# Nanobody interface review: a Poribacteria MYM-type domain

The target was a MYM-type domain-containing protein from Poribacteria bacterium.

Target sequence: MAQWEPISDALYATQIHHCDLCGKMLVRRLWRVEYDGKSLKFCDERCEATWFDYWLPRYGKAHGFTSDED

Starting nanobody, numbered sequentially along the chain: QVQLVESGGGSVQAGGSLRLSCAASGSTIDDYIMAWFRQAPGKGREGVAVIFKKLSFYDAVKGRFTISQDNAKNTLYLQMNSLKPEDTAMYYCAATSDTSGFYRLWQTDFYDYWGQGTQVTVSS

In silico complex, binder last:
Amino acid sequence: MAQWEPISDALYATQIHHCDLCGKMLVRRLWRVEYDGKSLKFCDERCEATWFDYWLPRYGKAHGFTSDED
Amino acid sequence: QVQLVESGGGSVQAGGSLRLSCAASGSTIDDYIMAWFRQAPGKGREGVAVIFKKLSFYDAVKGRFTISQDNAKNTLYLQMNSLKPEDTAMYYCAATSDTSGFYRLWQTDFYDYWGQGTQVTVSS
């Protein structure tokens, strides 16, 4: 579900990536996590953990992260 | 409202250490996202480290700097080890009360309160 992904430096494929928790620009690699049908990108496992343990419970619904559990 | 005053800057040779302080008044810093930014001559301000409660975040210092705070003294710190000439900059303390905006930690316009800065100069 979670994995390191290298960021391509090929001229044609260049995209700017930012950490979904802290907004830091990701340059060499990103920590990719699939959640709730969305593909998330983080600096590392620490930012992922903070996102799931702190940010999501407090702010997730206001930012469009909704559970399908009814 | 919070007022911020930095201190602890100075000149040091490469490989040395410094500890910067940011004394806060008017509000308890534990309620704010607190950050250190730096600005080298001719460049924009860039984020160095951010702290909110027990959460800390770092940019581009590769484990050489440590952000911390002392709530009893209402003071933010930046411990700077293994200093390099490229660390030469004016260092600024910043704060915002918008604790929902984690994705903006590295944006200067996110922070509402700023100190006047303290100069760090690292000679080779």

All structures and binding effects here were computed, and however plausible, none was measured.

## The target's C19–K24 loop and the surface around Y54

The first variant carried G101N/Y103Q in CDR3. G101 had no steady contact, while Y103 shared a backbone hydrogen bond with target L21. This binder was predicted to bind more strongly than the starting design and became the template, the basis for further mutations. Q103 hydrogen-bonded to the backbone of target D20, N101 stayed free, and binder T99 lost its backbone bond to target Y59. Glutamine's amide may have suited the exposed loop backbone, though neither mutation was tested alone.

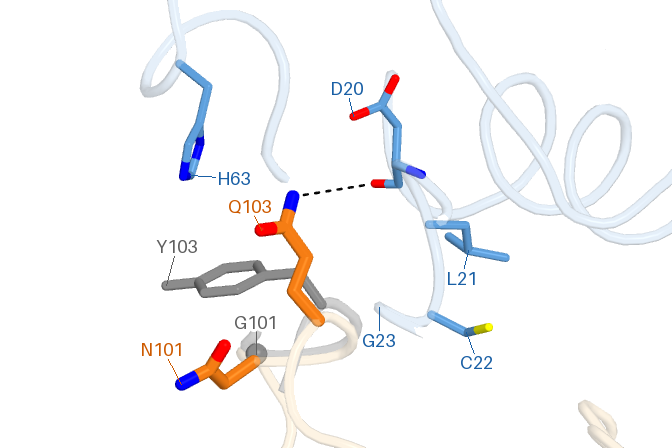
G101N/Y103Q near target D20–G23 and H63, with old side chains gray, new ones orange and target residues blue. In every panel, a dashed line is a polar contact in that particular model; the text counts only contacts that most of the models share.

L55V/Y58W altered CDR2, where L55 rested on target T50 and Y54, and Y58 grazed target K24 and R46. The variant behaved as a compromised binder in the predictions. It had no reliable placement on the target, so the cause was unclear; valine may have been too short or tryptophan too bulky.

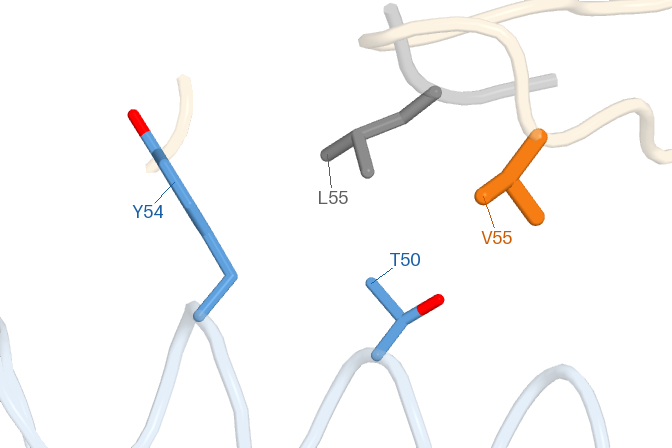
L55V beside target T50 and Y54.

L55H/L105M replaced the leucine on target T50 and Y54 and the CDR3 leucine on target C22. So edited, the binder was expected to bind much less strongly. No dependable complex emerged, though polar histidine was plausibly a poor substitute at a nonpolar contact.

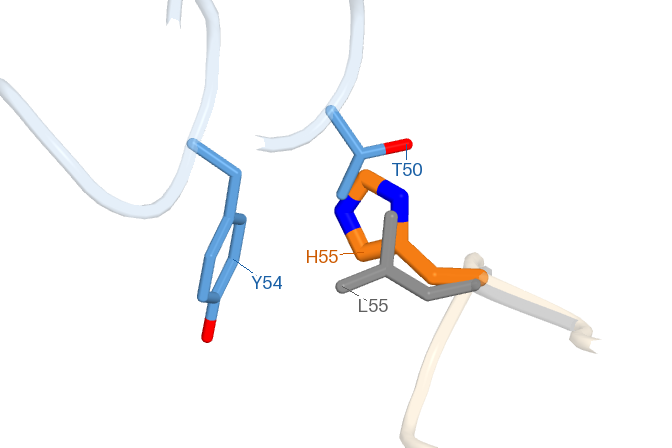
L55H near target T50 and Y54, overlaid on the template's pose.

S56D/F102W changed a CDR2 serine hydrogen-bonded to target R46 and a CDR3 phenylalanine lying against target L21 and Y54. With both in place, predicted binding was far stronger, and this became the template. D56 formed a salt bridge and a backbone hydrogen bond with R46, while W102 spanned target L21, Y54, W55 and Y59. Binder S100 gained a hydrogen bond to target H63, and binder D59 stopped leaning on target K24. Charge pairing and a broader aromatic surface could both have helped.

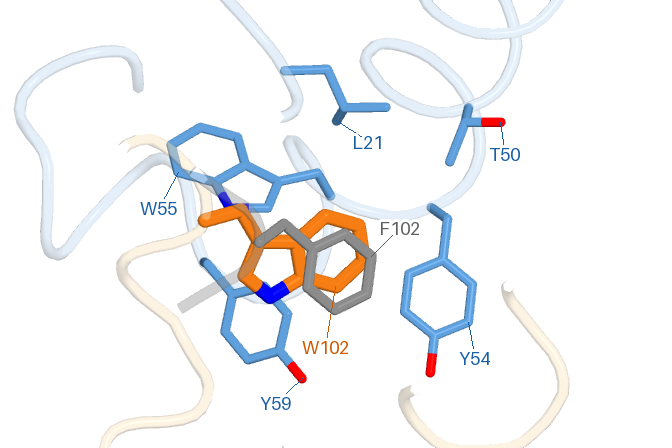
F102W among target L21, T50, Y54, W55 and Y59.

In Q103I/W106Y, the outgoing CDR3 residues both hydrogen-bonded to target backbone, Q103 at D20 and W106 at C22, with W106 also covering G23 and K24. The computed verdict was detrimental. I103 lay against D20 and Y106 against C22 and K24, but both bonds were gone, suggesting that this loop favored polar partners as well as surface contact.

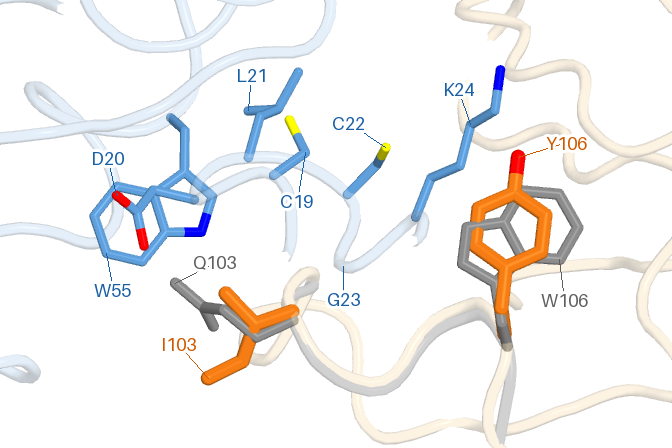
Q103I/W106Y along target C19–K24 and W55.

## The target's Y59–H63 stretch and C22 region

S100Y/N101R enlarged neighboring CDR3 residues. S100 sat against target Y59 and hydrogen-bonded to target W55 through backbone and H63 through both backbone and side chain; N101 only brushed H63. This binder was predicted to bind far more weakly than the template. Y100 kept the W55 bond and lay against Y59 and H63, while R101 found no steady partner. Losing the hydrogen bonds to H63 was a likely cost.

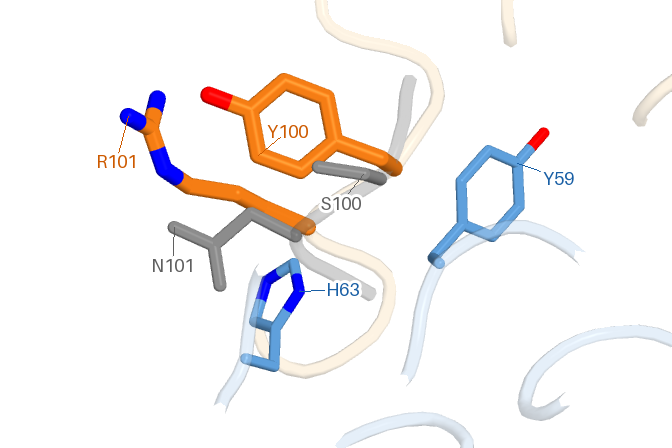
S100Y/N101R near target Y59 and H63.

K53R/F57H changed CDR2, where K53 skimmed target Y54 and F57 covered target L21 and C22. It behaved as a severely compromised binder in the modelling. R53 made no lasting contact, and H57 only grazed target L21 and R46. The smaller, more polar ring probably left the hydrophobic patch poorly covered.

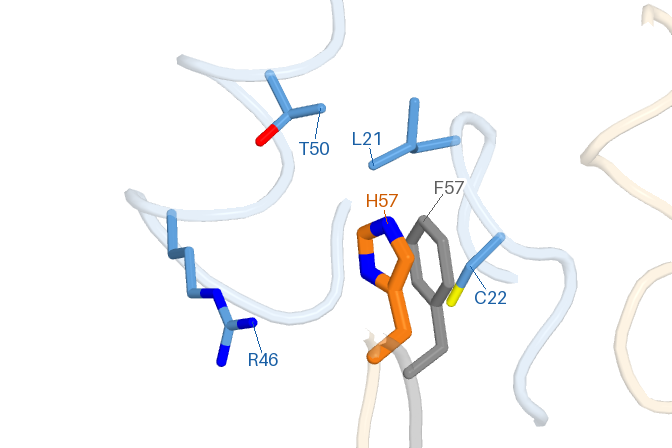
F57H beside target L21, C22, R46 and T50.

F57L/S100R replaced that same phenylalanine and the serine bonded to target W55 and H63. The edited binder was expected to bind much less strongly. L57 reached only target L21, and R100 kept only its contact with target Y59. Binder W106 traded its hydrogen bond to target C22 for simple packing. A salt bridge gained between binder D59 and target K24 apparently could not offset these losses.

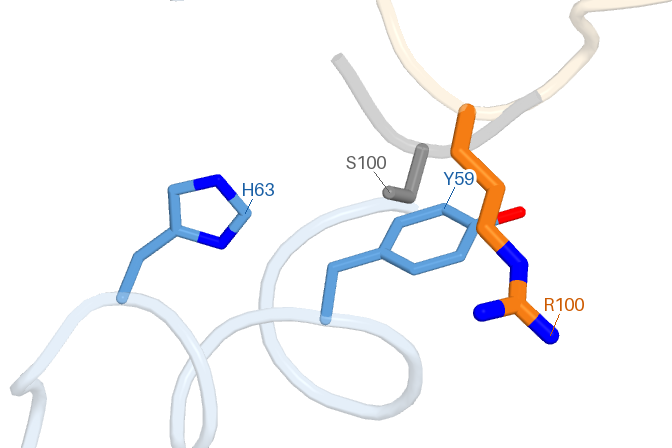
S100R near target Y59 and H63.

## Target R46 and the CDR2 and CDR3 contacts

D56F/L105S replaced the aspartate paired with target R46 and the leucine on target C22. With these mutations, predicted binding was far weaker. The complex could not be modelled with confidence, but phenylalanine offered arginine no countercharge, and serine offered little nonpolar surface.

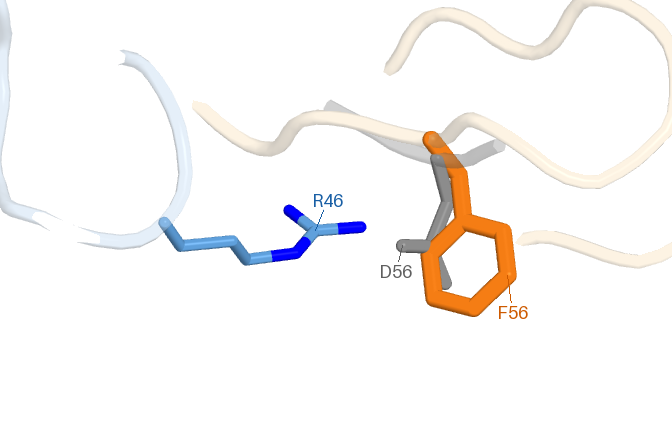
D56F near target R46, overlaid on the template's pose.

S100T/L105G added a methyl group to the serine bonded to target H63 and removed the side chain resting on target C22. The computed verdict was strongly detrimental. The binder's position was uncertain, so crowding at 100 and a cavity at 105 remained conjectures.

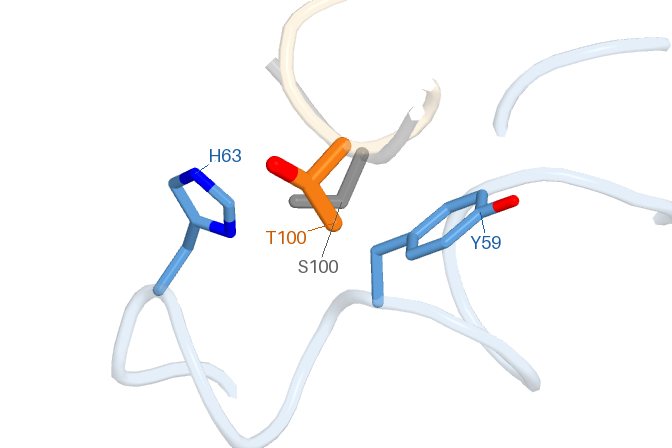
S100T near target Y59 and H63.

D56W/S100T changed the binder's partners for target R46 and H63. This binder was predicted to bind far more weakly, with no trustworthy pose. Threonine retained a hydroxyl, but its branch, the bulky tryptophan or both may have disturbed the polar contacts.

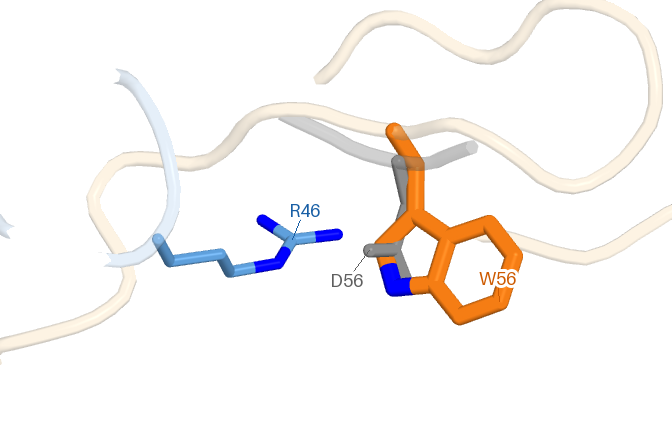
D56W near target R46, overlaid on the template's pose.

L55I/T99V changed a leucine that now rested only on target Y54 and a CDR3 threonine at the fringe of target Y59. The variant behaved as an improved binder in the predictions and became the template. I55 contacted both target T50 and Y54, while V99 remained peripheral. Isoleucine may have combined leucine's size, which valine lacked, with a better shape for this helical surface, although T99V could have contributed.

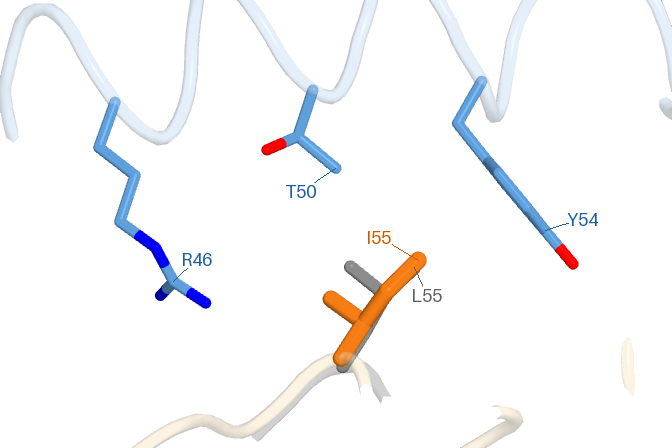
L55I beside target R46, T50 and Y54.

F52I/Y58I removed CDR2 aromatics: F52 brushed target Y54 and Y59, and Y58 made a backbone hydrogen bond with target K24. The edited binder was expected to bind less strongly. I52 had no steady contact, and I58 merely grazed K24. Binder S100 no longer packed against target H63, though binder W106 gained contact with target C22. The rings may have helped hold the loops in position.

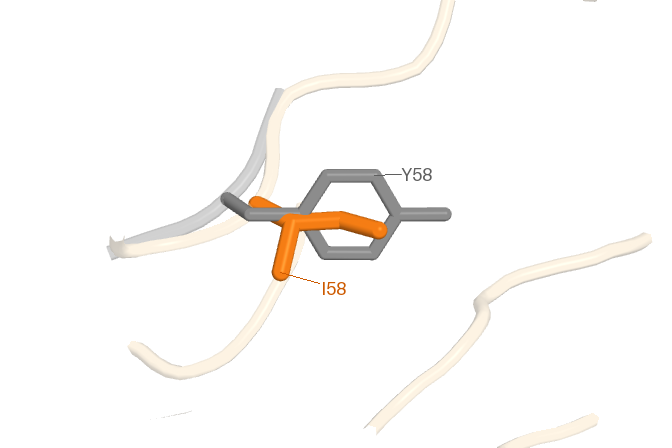
Y58I, with no target residue close enough to be drawn.

W102F/W106Y shrank the tryptophan spanning target L21, Y54, W55 and Y59 and the one bonded to target C22 beside K24. With both replaced, predicted binding was far weaker, and no convincing pose was found. The result fitted a preference for tryptophan at either or both sites.

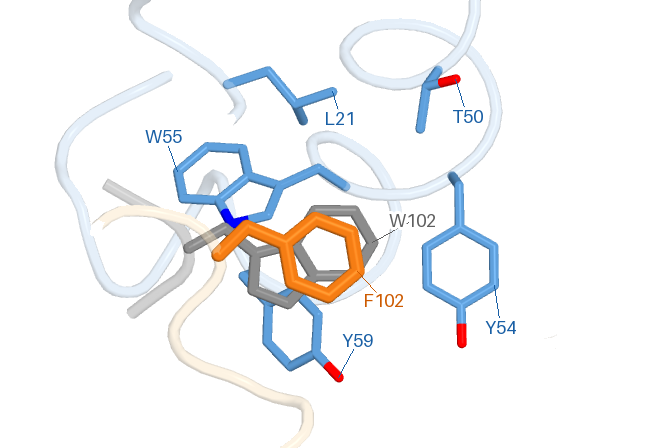
W102F among target L21, T50, Y54, W55 and Y59.

## The target's helices and the D20–K24 edge

K53M/S100V replaced the lysine skimming target Y54 and the serine bonded to target W55 and H63. The computed verdict was detrimental. M53 stayed peripheral, and V100 kept its contacts with target W55 and Y59 but lost H63, plausibly for want of a hydroxyl. Binder N101 picked up a hydrogen bond to H63, perhaps softening the loss, while binder Q103 released target D20.

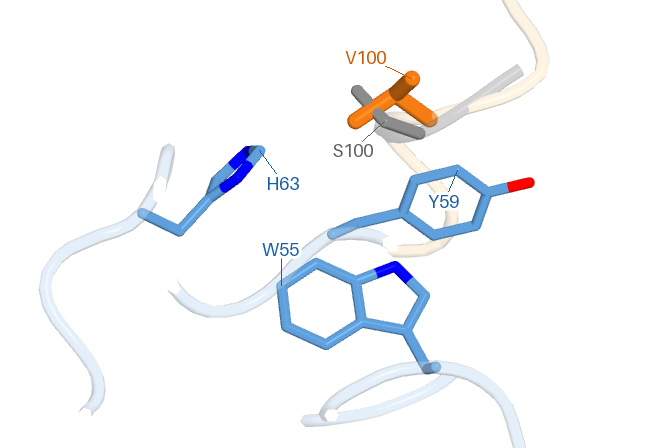
S100V near target W55, Y59 and H63.

Y58S/S100I changed the tyrosine whose backbone bonded to target K24 and the serine against target Y59 and H63. This binder was predicted to bind far more weakly than the template. No reliable complex was available to explain why, although isoleucine could not have supplied serine's side-chain hydrogen bond.

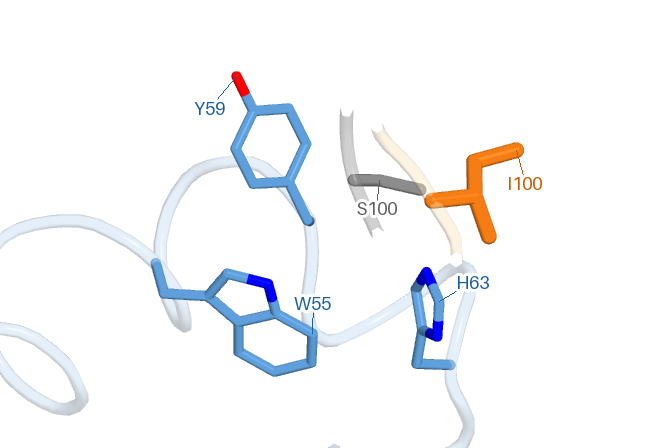
S100I near target W55, Y59 and H63, overlaid on the template's pose.

D56F/Y58N replaced the CDR2 residues bonded to target R46 and K24. The variant behaved as a severely compromised binder in the modelling, without a credible pose. As in the earlier variants with an aromatic at 56, losing a polar partner for R46 was a possible cause.

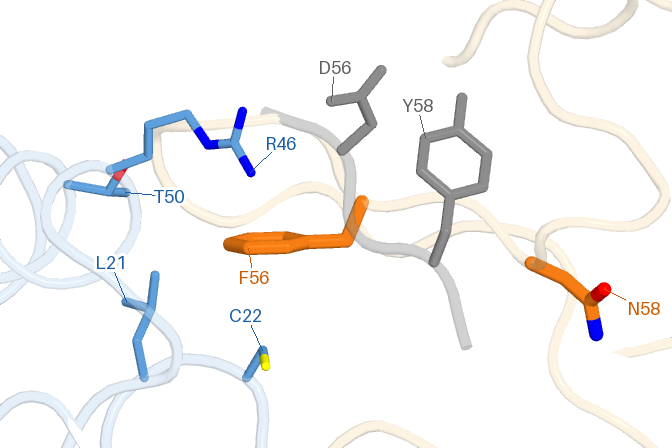
D56F/Y58N near target L21, C22, R46 and T50.

D56N/D59E neutralized the aspartate paired with target R46 and lengthened a CDR2 aspartate that grazed target K24. The edited binder was expected to bind about as strongly, and the template was retained. N56 hydrogen-bonded to R46 through backbone and side chain, while E59 lay against K24. Either hydrogen bonding sufficed without the salt bridge, or E59 compensated.

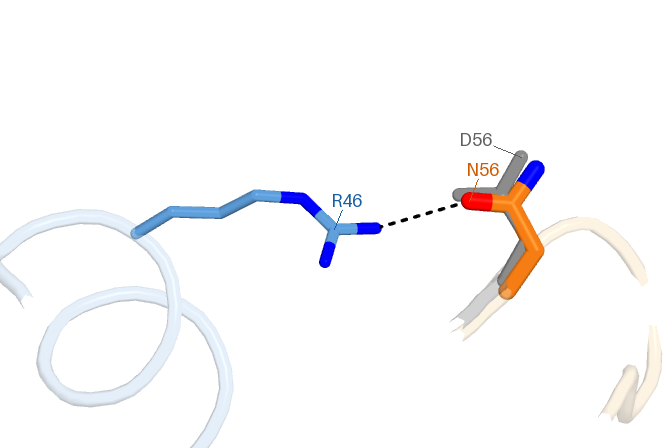
D56N beside target R46.

K53A/Q103Y trimmed the lysine near target Y54 and restored tyrosine in place of the glutamine bonded to target D20. With these mutations, predicted binding was about the same, and neither was carried forward. A53 settled against Y54, and Y103 lay on target H18 and G23 and regained its backbone bond with target L21. Binder W106 added contact with target C22. Position 103 thus seemed to have alternative ways of engaging this loop.

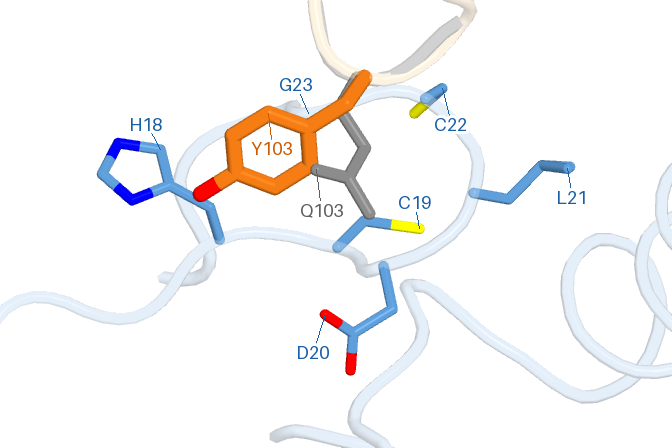
Q103Y along target H18–G23.

## The resulting design and the target's preferences

The best design carried L55I/S56D/T99V/G101N/F102W/Y103Q. It was predicted to bind far more strongly than the starting nanobody, with a confidently modelled interface.

Final sequence: QVQLVESGGGSVQAGGSLRLSCAASGSTIDDYIMAWFRQAPGKGREGVAVIFKKIDFYDAVKGRFTISQDNAKNTLYLQMNSLKPEDTAMYYCAATSDVSNWQRLWQTDFYDYWGQGTQVTVSS

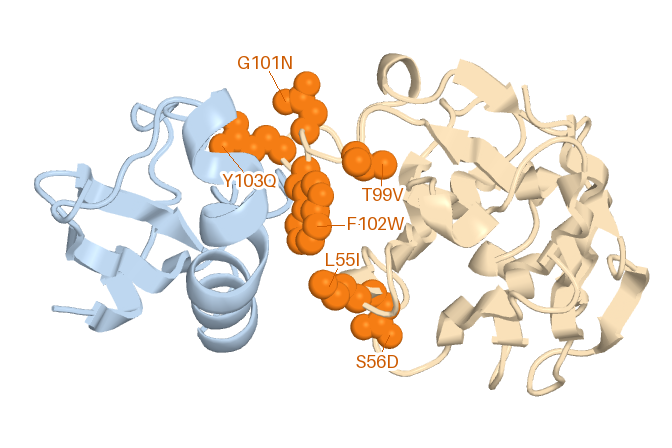
The final complex, with the target pale blue, the binder pale orange and side chains that differ from the start as orange spheres.

Because mutations came in pairs, the preferences at single positions were inferred. The predictions favored a hydrophobic center: binder W102 across target L21, Y54, W55 and Y59, binder F57 over target L21 and C22, binder L105 on C22, and binder I55 on target T50 and Y54.

Around that center, they favored well-placed polar partners. Target R46 suited aspartate at binder 56, or asparagine when accompanied by E59. Target H63 suited a small serine at binder 100, where every variant with a replacement fared worse. The target's loop suited binder W106 bonding to the C22 backbone, binder Y58 making a backbone bond with K24, and glutamine, or possibly tyrosine, at binder 103.

The predictions argued against aromatics at binder 56, larger or branched residues at 100, smaller or more polar residues at 55, 57 and 105, and giving up Y58, W102 or W106.